# Fitting an antibody to a charged helical surface of a DUF465 protein

A helical surface crowded with acidic and basic side chains poses a chemical problem: a binder must replace the water it strips from those charges while also covering the nonpolar patches between them. Here that surface belonged to a DUF465 domain-containing protein, and the binder was an antibody Fv. All complexes were modeled, and all binding outcomes were predicted from them rather than measured.

Target sequence: MKPHQERFVNEYRELKEKRDKLHAMNVKYEAGKLDFKPDCPLEILQKQESVMNQYLTVLEARALIENVTL

Starting antibody: VH: EVQLVQSGAEVKKPGASVKVSCKASGYTSTRRSIHWVRQAPGQGLEWIGGIHHSNGETKYRQKFQGRVTMTADTSTSTVYMELSSLRSEDTAVYYCARAYIYDGNYFSYLFFYVWGQGTLVTVSS VL: DVQVTQSPSSLSASVGDRVTITCRSSQSLQPSIARQFLSWYLHKPGKAPQLLIYEAKFRDSGVPDRFSGSGSGTDFTLTISSLQPEDFATYYCMQDLNLPLTFGQGTKVEIK

Folding the sequences together gives this model.
Amino acid sequence: MKPHQERFVNEYRELKEKRDKLHAMNVKYEAGKLDFKPDCPLEILQKQESVMNQYLTVLEARALIENVTL
Amino acid sequence: EVQLVQSGAEVKKPGASVKVSCKASGYTSTRRSIHWVRQAPGQGLEWIGGIHHSNGETKYRQKFQGRVTMTADTSTSTVYMELSSLRSEDTAVYYCARAYIYDGNYFSYLFFYVWGQGTLVTVSS
Amino acid sequence: DVQVTQSPSSLSASVGDRVTITCRSSQSLQPSIARQFLSWYLHKPGKAPQLLIYEAKFRDSGVPDRFSGSGSGTDFTLTISSLQPEDFATYYCMQDLNLPLTFGQGTKVEIK
């Protein structure tokens, strides 16, 4: 795998890991089950999650076009 | 913690209507949907429909279209489901459930993270 | 409508057993690699249903580690690694990709 392809795969994996952590926190926040109070309101954090999902979808489309396995 | 509390059990005759309430407490966000799911005796779970809490938009399962009406009262954080022209087959426990929403989609791409305690509706002659 | 079919319809098991329940969808529930539109619920008589697993693999807050979800495309699995007395219940999968939202028929897990 070429160096730029490795950077691309790493970007996807890091974004997915961050999205999954934020998503898990947002689900607890929505349910009223967090044991701390985030500095940001839930609405903003859910918008961040939404943007991360869209970014992941674009990277997945690029991976298919560029013949890179994620 | 978000909780959903439903109105009490109802006994109705065939042809009547029933209106079940679902009140949310512990609210932490403004843009959520409430869905209704029922379970008839000896049966599985069946989705009836959902309502956008803030703007009142609804989607219903086709078999209930024309018999079900969902409404929301944002001032009391309460959603209502009314089912008309009741039949014995409508005997079921009716649950409300609050959905976790993605990307502003209020009717699909979701999961039910909190449920009401259920309301038994019995339709008998 | 998207059909989801669970198997088995019921099973008998003892405390400590490994239990596996499958959910098969008539259409792929994974339109992209990152997201899978399936959740799992536990339901006991006289109680509200309880979310166990969302997006096929994420445990809800407070759900014990013995519960795990896996699968992709059309085939999904809920596994209970060591069954406990409180786990005797009926389990449902639900697809949320397309309306109407549809549940599997349920799997009743009974004490042997």

HC and LC mark the antibody's heavy and light chains, each numbered sequentially. Initially, the HC lay over target His23, Val27, Glu30 and Ala31, while the LC reached Arg19, His23, Lys33 and Glu60. Each candidate was made from the best design so far, called the working design.

## The LC loops near target Arg19 and Asn53

Asparagine in place of LC Arg35, in CDR-L1, gave a predicted loss. Arginine had rested against target Asn53, whereas the shorter asparagine only grazed Arg19. Although contacts formed elsewhere, HC Tyr102 and LC Tyr54 both lost their packing with target His23. Arginine's reach may have helped seat the antibody, and it was retained.

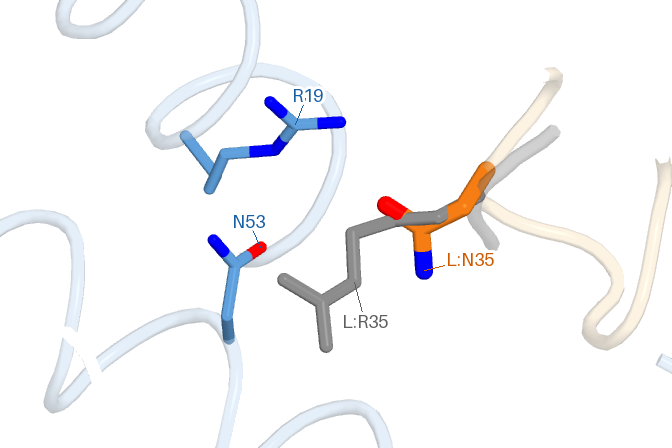
Asparagine in place of LC Arg35 near target Arg19 and Asn53, with the old side chain gray, the new one orange and target residues blue. The close-ups each come from a single predicted structure, whose polar contacts are dashed; the description keeps to bonds found in a majority of the models.

With tyrosine in place of LC Phe58, in CDR-L2, predicted affinity decreased. Phenylalanine had lain against target Asp20. In a shifted pose, tyrosine instead met Arg19 and Asn53, hydrogen bonding to the latter's backbone. HC Tyr100 came away from target Asn26 and Glu30, so accommodating the hydroxyl probably cost more than the new contacts returned.

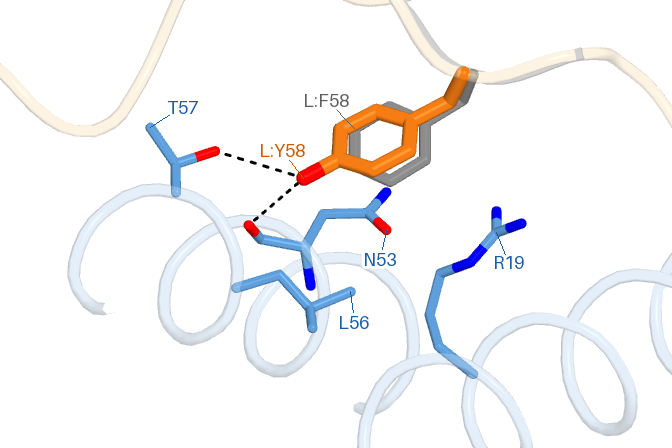
Tyrosine in place of LC Phe58 near target Arg19, Asn53, Leu56 and Thr57, with the old binder laid onto the new pose.

## CDR-H1 and CDR-H3

The next candidate combined glutamate in place of HC Thr28 with asparagine in place of HC Tyr100, and the predicted loss was large. Thr28 had made no consistent contact, but Tyr100 had spanned target His23, Asn26, Val27 and Glu30 and hydrogen bonded to Glu49. Losing that ring was the likelier cause, although the mutations were not separated and the new complex could not be modeled reliably.

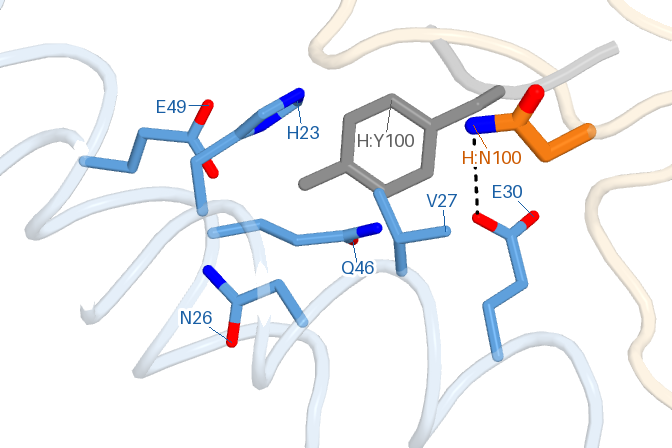
Asparagine in place of HC Tyr100, with target His23, Asn26, Val27, Glu30, Gln46 and Glu49.

## CDR-L1 and the neighboring loops

Valine in place of LC Leu29 increased predicted affinity. Neither side chain touched the target consistently, and the only new interaction put LC Arg35 near target Arg19, a pairing of like charges. The contacts therefore did not explain the gain, though a smaller, branched residue might have adjusted the shape of CDR-L1. This candidate became the working design.

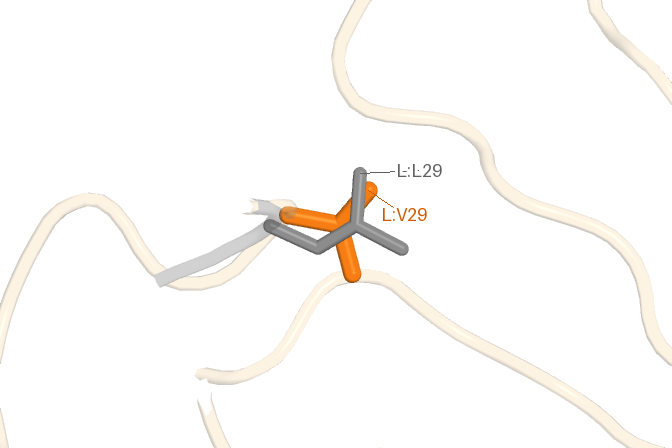
Valine in place of LC Leu29, with no target residue close enough to be drawn.

A predicted loss followed from serine in place of LC Ile33, farther along the same loop. Isoleucine had nestled against target Glu60 and Leu70 while its backbone hydrogen bonded to Glu60. Serine bonded to target Tyr12 and Glu60 but gave up the packing. Hydrogen bonds that compete with water were apparently a poor exchange for buried surface.

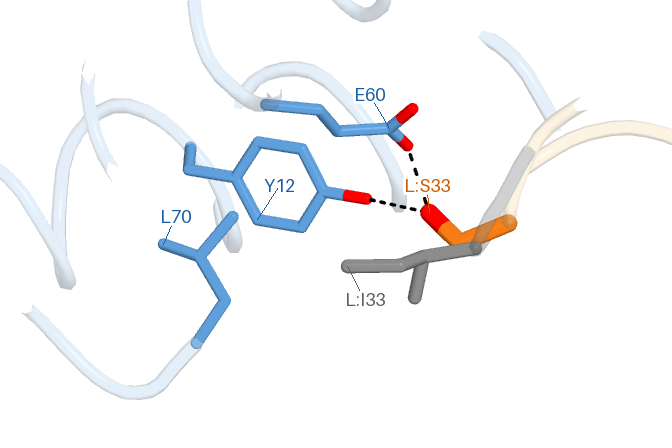
Serine in place of LC Ile33, beside target Tyr12, Glu60 and Leu70.

Histidine in place of LC Ile33, together with tyrosine in place of LC Glu55 in CDR-L2, decreased predicted affinity sharply. Glu55 had formed a salt bridge with target Arg19 and a hydrogen bond with His23, and neutral tyrosine could not supply that charge. No dependable pose emerged, so the new contacts and each mutation's share of the loss remained unknown.

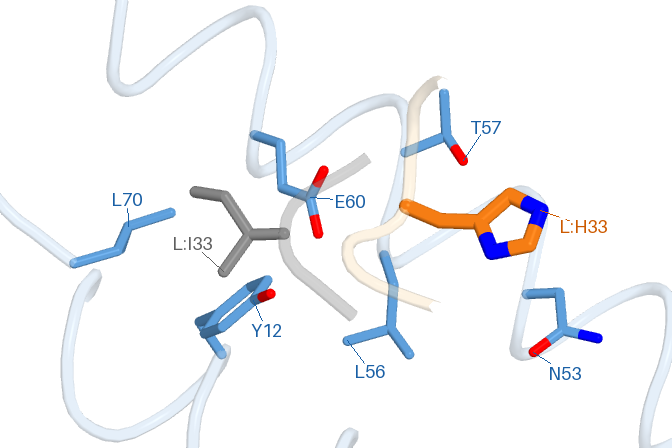
Histidine in place of LC Ile33, laid onto the earlier design's pose near target Tyr12, Glu60 and Leu70.

Pairing leucine in place of HC Asp103, in CDR-H3, with asparagine in place of LC Ile33 left predicted affinity about unchanged. Leucine traded aspartate's hydrogen bond to target Ser50 for packing against Gln46 and Lys47 and a backbone bond to Gln46. Asparagine left target Leu70 but stayed against Glu60, bonding to it and, through the backbone, to Lys16. Meanwhile, HC Tyr100 lost its bond to target Glu49. These changes may have canceled out, and neither mutation was kept.

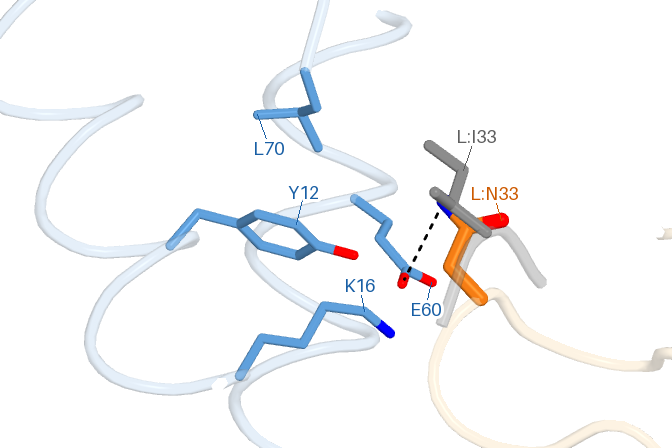
Asparagine in place of LC Ile33, among target Tyr12, Lys16, Glu60 and Leu70.

Tyrosine in place of LC Ala34 plus histidine in place of LC Glu55 brought a large predicted loss. Alanine's backbone had bonded to target Glu60, and glutamate had paired with Arg19. The candidate could not be placed with confidence. Crowding by the bulky tyrosine and removal of the negative charge were both plausible causes.

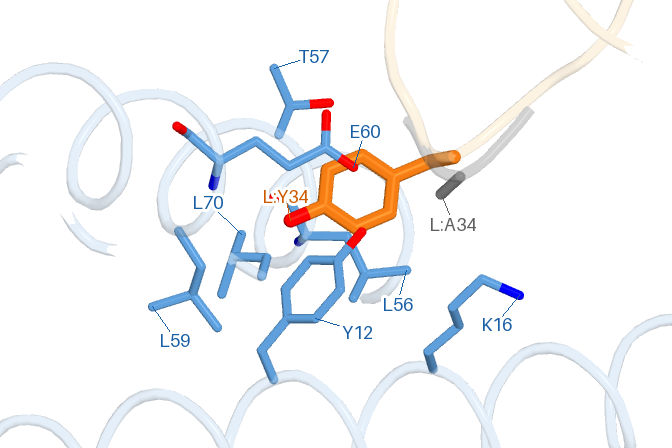
Tyrosine in place of LC Ala34, laid onto the earlier design's pose near target Tyr12, Lys16, Leu56 and Glu60.

With alanine in place of LC Arg35 and arginine in place of LC Glu55, predicted affinity decreased steeply. Alanine gave up the contact with target Asn53. The new arginine still lay against target His23, but set a positive charge beside Arg19 where the salt bridge had been. All three replacements of LC Glu55 thus accompanied large losses, suggesting that the acid mattered, though each came with a second mutation.

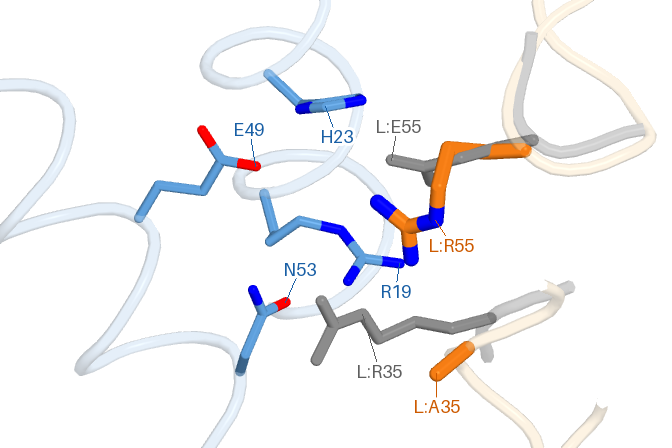
Arginine in place of LC Glu55 and alanine in place of LC Arg35, with target Arg19, His23, Glu49 and Asn53.

Tyrosine in place of LC Ile33 produced a predicted loss. Isoleucine's contacts with target Glu60 and Leu70 gave way to packing against Ala61, and the antibody shifted. Despite some new HC contacts, HC Val2 lost its backbone bond to target Ala31, and HC Tyr100 left Glu30. The rigid ring may have been too large for the original niche.

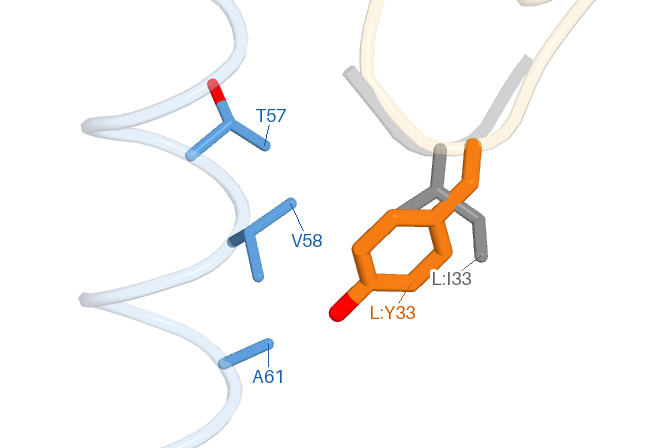
Tyrosine in place of LC Ile33 near target Thr57, Val58 and Ala61, with the old binder laid onto the new pose.

## The HC around target Glu30

A candidate carrying valine in place of HC Tyr27, in CDR-H1, and histidine in place of HC Tyr113, in CDR-H3, showed decreased predicted affinity. Tyr27 had only brushed target Tyr29, Glu30 and Gly32, and valine made no lasting contact. Histidine preserved Tyr113's hydrogen bond to target Glu30 and its packing with Glu30 and Ala31. Such similar contacts left the loss largely unexplained.

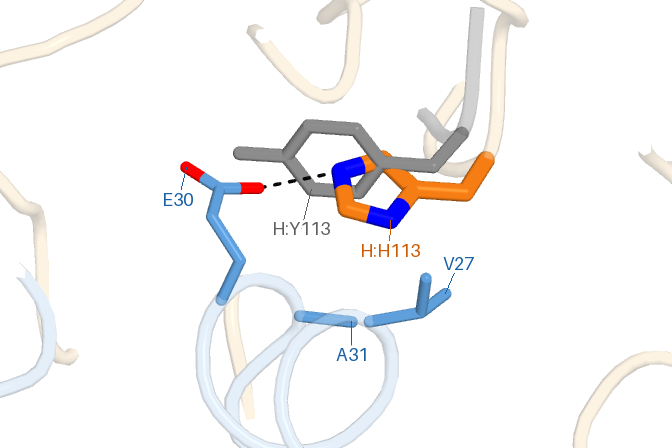
Histidine in place of HC Tyr113, beside target Val27, Glu30 and Ala31.

Leucine in place of HC Arg98 and aspartate in place of HC Tyr100, both in CDR-H3, together caused a large predicted loss. Arginine had formed a salt bridge with target Glu30, and tyrosine had supplied broad packing. The new pose was uncertain, but the pair removed a positive charge and added a negative one to a loop facing target Glu30 and Glu49. Repulsion could therefore have compounded the loss of the ring.

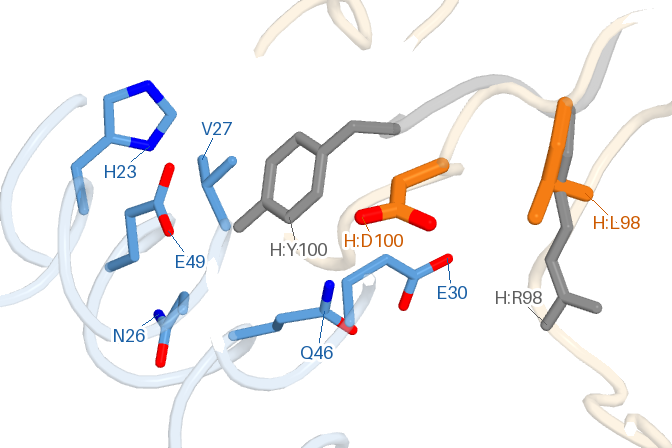
Leucine in place of HC Arg98 and aspartate in place of HC Tyr100, laid onto the earlier design's pose near target His23, Val27, Glu30 and Glu49.

## The patches at target Glu49 and Leu70

Alanine in place of HC Tyr102, in CDR-H3, combined with lysine in place of LC Ile33, yielded a predicted gain. Tyrosine had packed against and bonded to target His23, whereas alanine sat against Glu49. HC Tyr100 also gained packing with target Glu49, and HC Asp103 bonded to Asn53, as though the smaller residue let the loop settle.

Lysine kept the backbone bond to target Glu60 and the packing with Leu70, and added a hydrogen bond to the Leu70 backbone. Its flexible hydrocarbon stem and charged tip seemed suited to this mixed surface. Either mutation could have driven the gain, and both entered the working design.

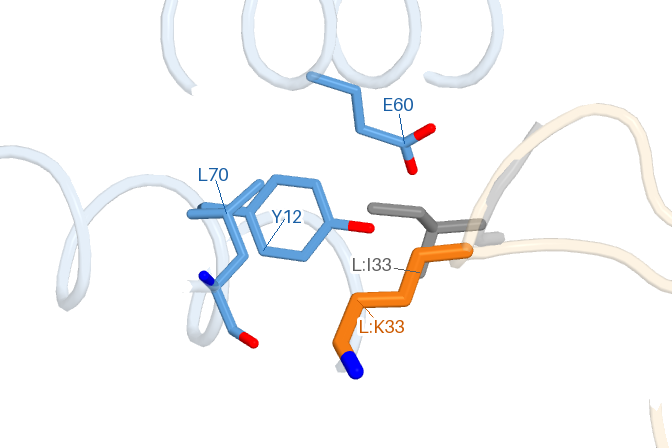
Lysine in place of LC Ile33, with target Tyr12, Glu60 and Leu70.

## The rim at target Leu42 and Lys28

Phenylalanine in place of HC Ser29, in CDR-H1, made no appreciable difference to predicted affinity. Serine's hydrogen bond to target Glu30 disappeared, the ring found no stable partner, and LC Ser61 lost contact with target Lys28. The hydrogen bond appeared dispensable, but the working design stayed as it was.

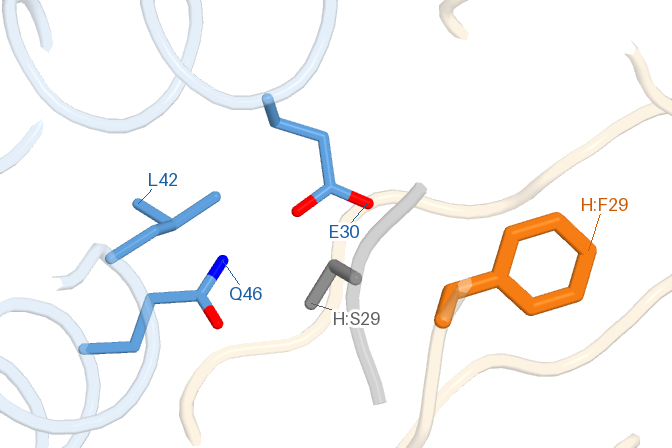
Phenylalanine in place of HC Ser29, near target Glu30, Leu42 and Gln46.

When phenylalanine in place of HC Ser29 came with glutamine in place of HC Tyr109, in CDR-H3, predicted affinity again held roughly level. This time the ring reached target Leu42, while neither residue at HC position 109 engaged the target consistently. The nonpolar contact brought no evident net benefit, and the pair was not carried forward.

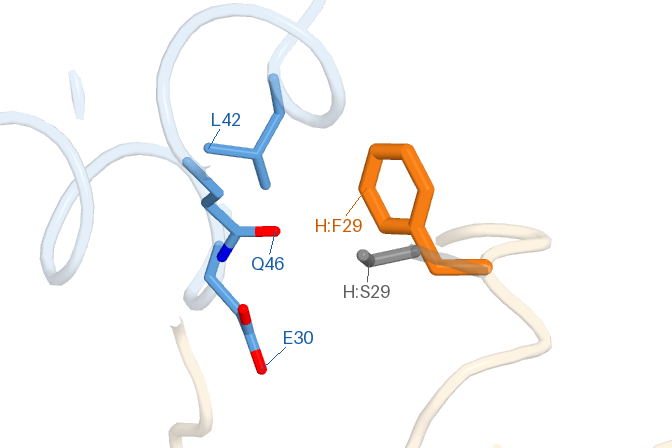
Target Glu30, Leu42 and Gln46 around phenylalanine in place of HC Ser29.

Phenylalanine in place of HC Ser29 with glycine in place of LC Asp96, in CDR-L3, increased predicted affinity. The ring again met target Leu42, and LC position 96 had no regular contact before or after. LC Lys33 gained packing with target Glu60, while HC Phe111 and LC Arg35 stopped packing against target His23 and Arg19, respectively. Since phenylalanine alone had been neutral, glycine probably contributed, by itself or in combination, perhaps by removing a charge or relaxing the loop. Both mutations were kept.

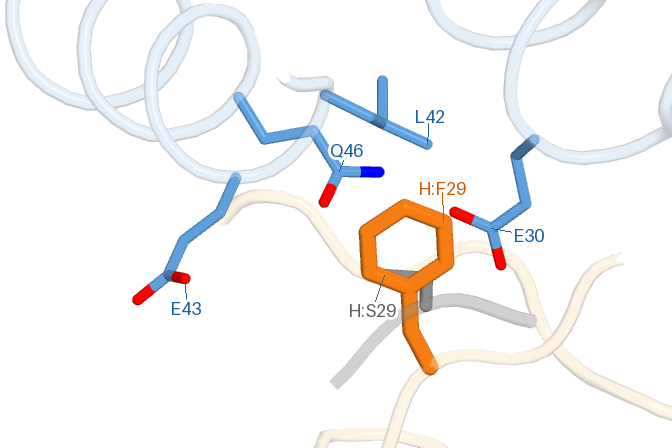
Phenylalanine in place of HC Ser29, with target Glu30, Leu42, Glu43 and Gln46.

Methionine in place of LC Ser61, in CDR-L2, led to a predicted loss. Both side chains lay against target Lys28 and Lys33, so the extra nonpolar length found no new partner. Elsewhere, LC Lys33 lost its hydrogen bond to the backbone of target Leu70, which may have contributed. Serine was retained.

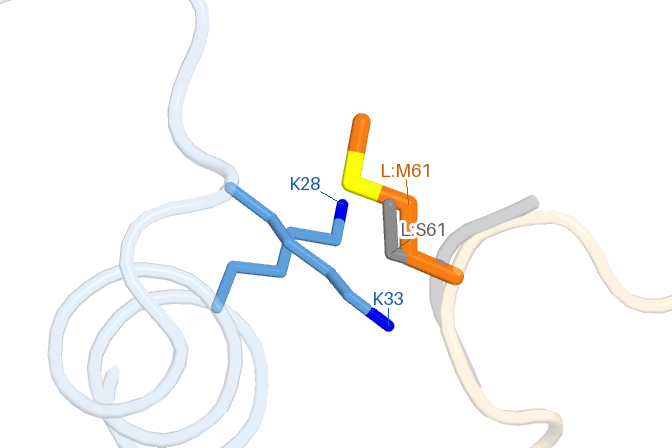
Methionine in place of LC Ser61, beside target Lys28 and Lys33.

## The whole interface

The best design overall carried HC Phe29 and Ala102 with LC Val29, Lys33 and Gly96. It showed a large predicted gain over the start, and its interface was modeled with confidence.

Final antibody: VH: EVQLVQSGAEVKKPGASVKVSCKASGYTFTRRSIHWVRQAPGQGLEWIGGIHHSNGETKYRQKFQGRVTMTADTSTSTVYMELSSLRSEDTAVYYCARAYIADGNYFSYLFFYVWGQGTLVTVSS VL: DVQVTQSPSSLSASVGDRVTITCRSSQSVQPSKARQFLSWYLHKPGKAPQLLIYEAKFRDSGVPDRFSGSGSGTDFTLTISSLQPEDFATYYCMQGLNLPLTFGQGTKVEIK

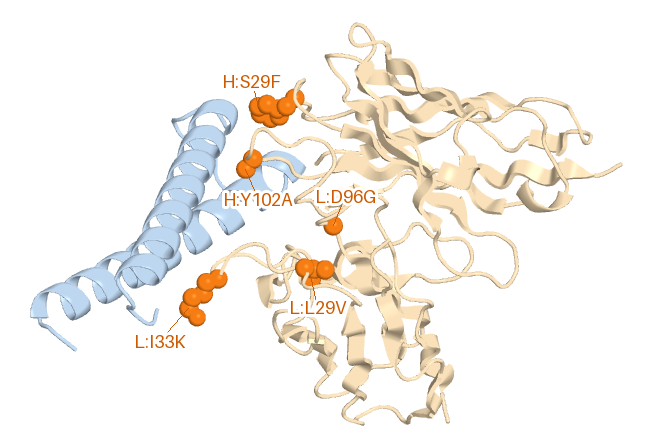
The final complex, with the target pale blue, the binder pale orange and side chains that differ from the start as orange spheres.

The predictions favored an aromatic center surrounded by complementary charges. HC Tyr100 covered the target helix from His23 to Glu30 and bonded to Glu49, supported by the rings of HC Phe111, HC Tyr113, LC Tyr54 and LC Phe58. Around them, HC Arg32 paired with target Glu30, LC Glu55 with target Arg19, and LC Asp60 with target Lys33. Backbone hydrogen bonds tied the HC amino terminus to target Ala31 and Gly32, and CDR-L1 to target Glu60.

At LC position 33, the predictions favored a side chain able to pack against target Glu60 or Leu70 without aromatic bulk. They also favored valine at LC 29, a long arginine at LC 35 and, on evidence from paired mutations only, small residues at HC 102 and LC 96. They argued against serine or tyrosine at LC 33, tyrosine at LC 58 and methionine at LC 61. Replacing HC Tyr100 or LC Glu55 looked riskiest: although neither was mutated alone, every large predicted loss involved one of them.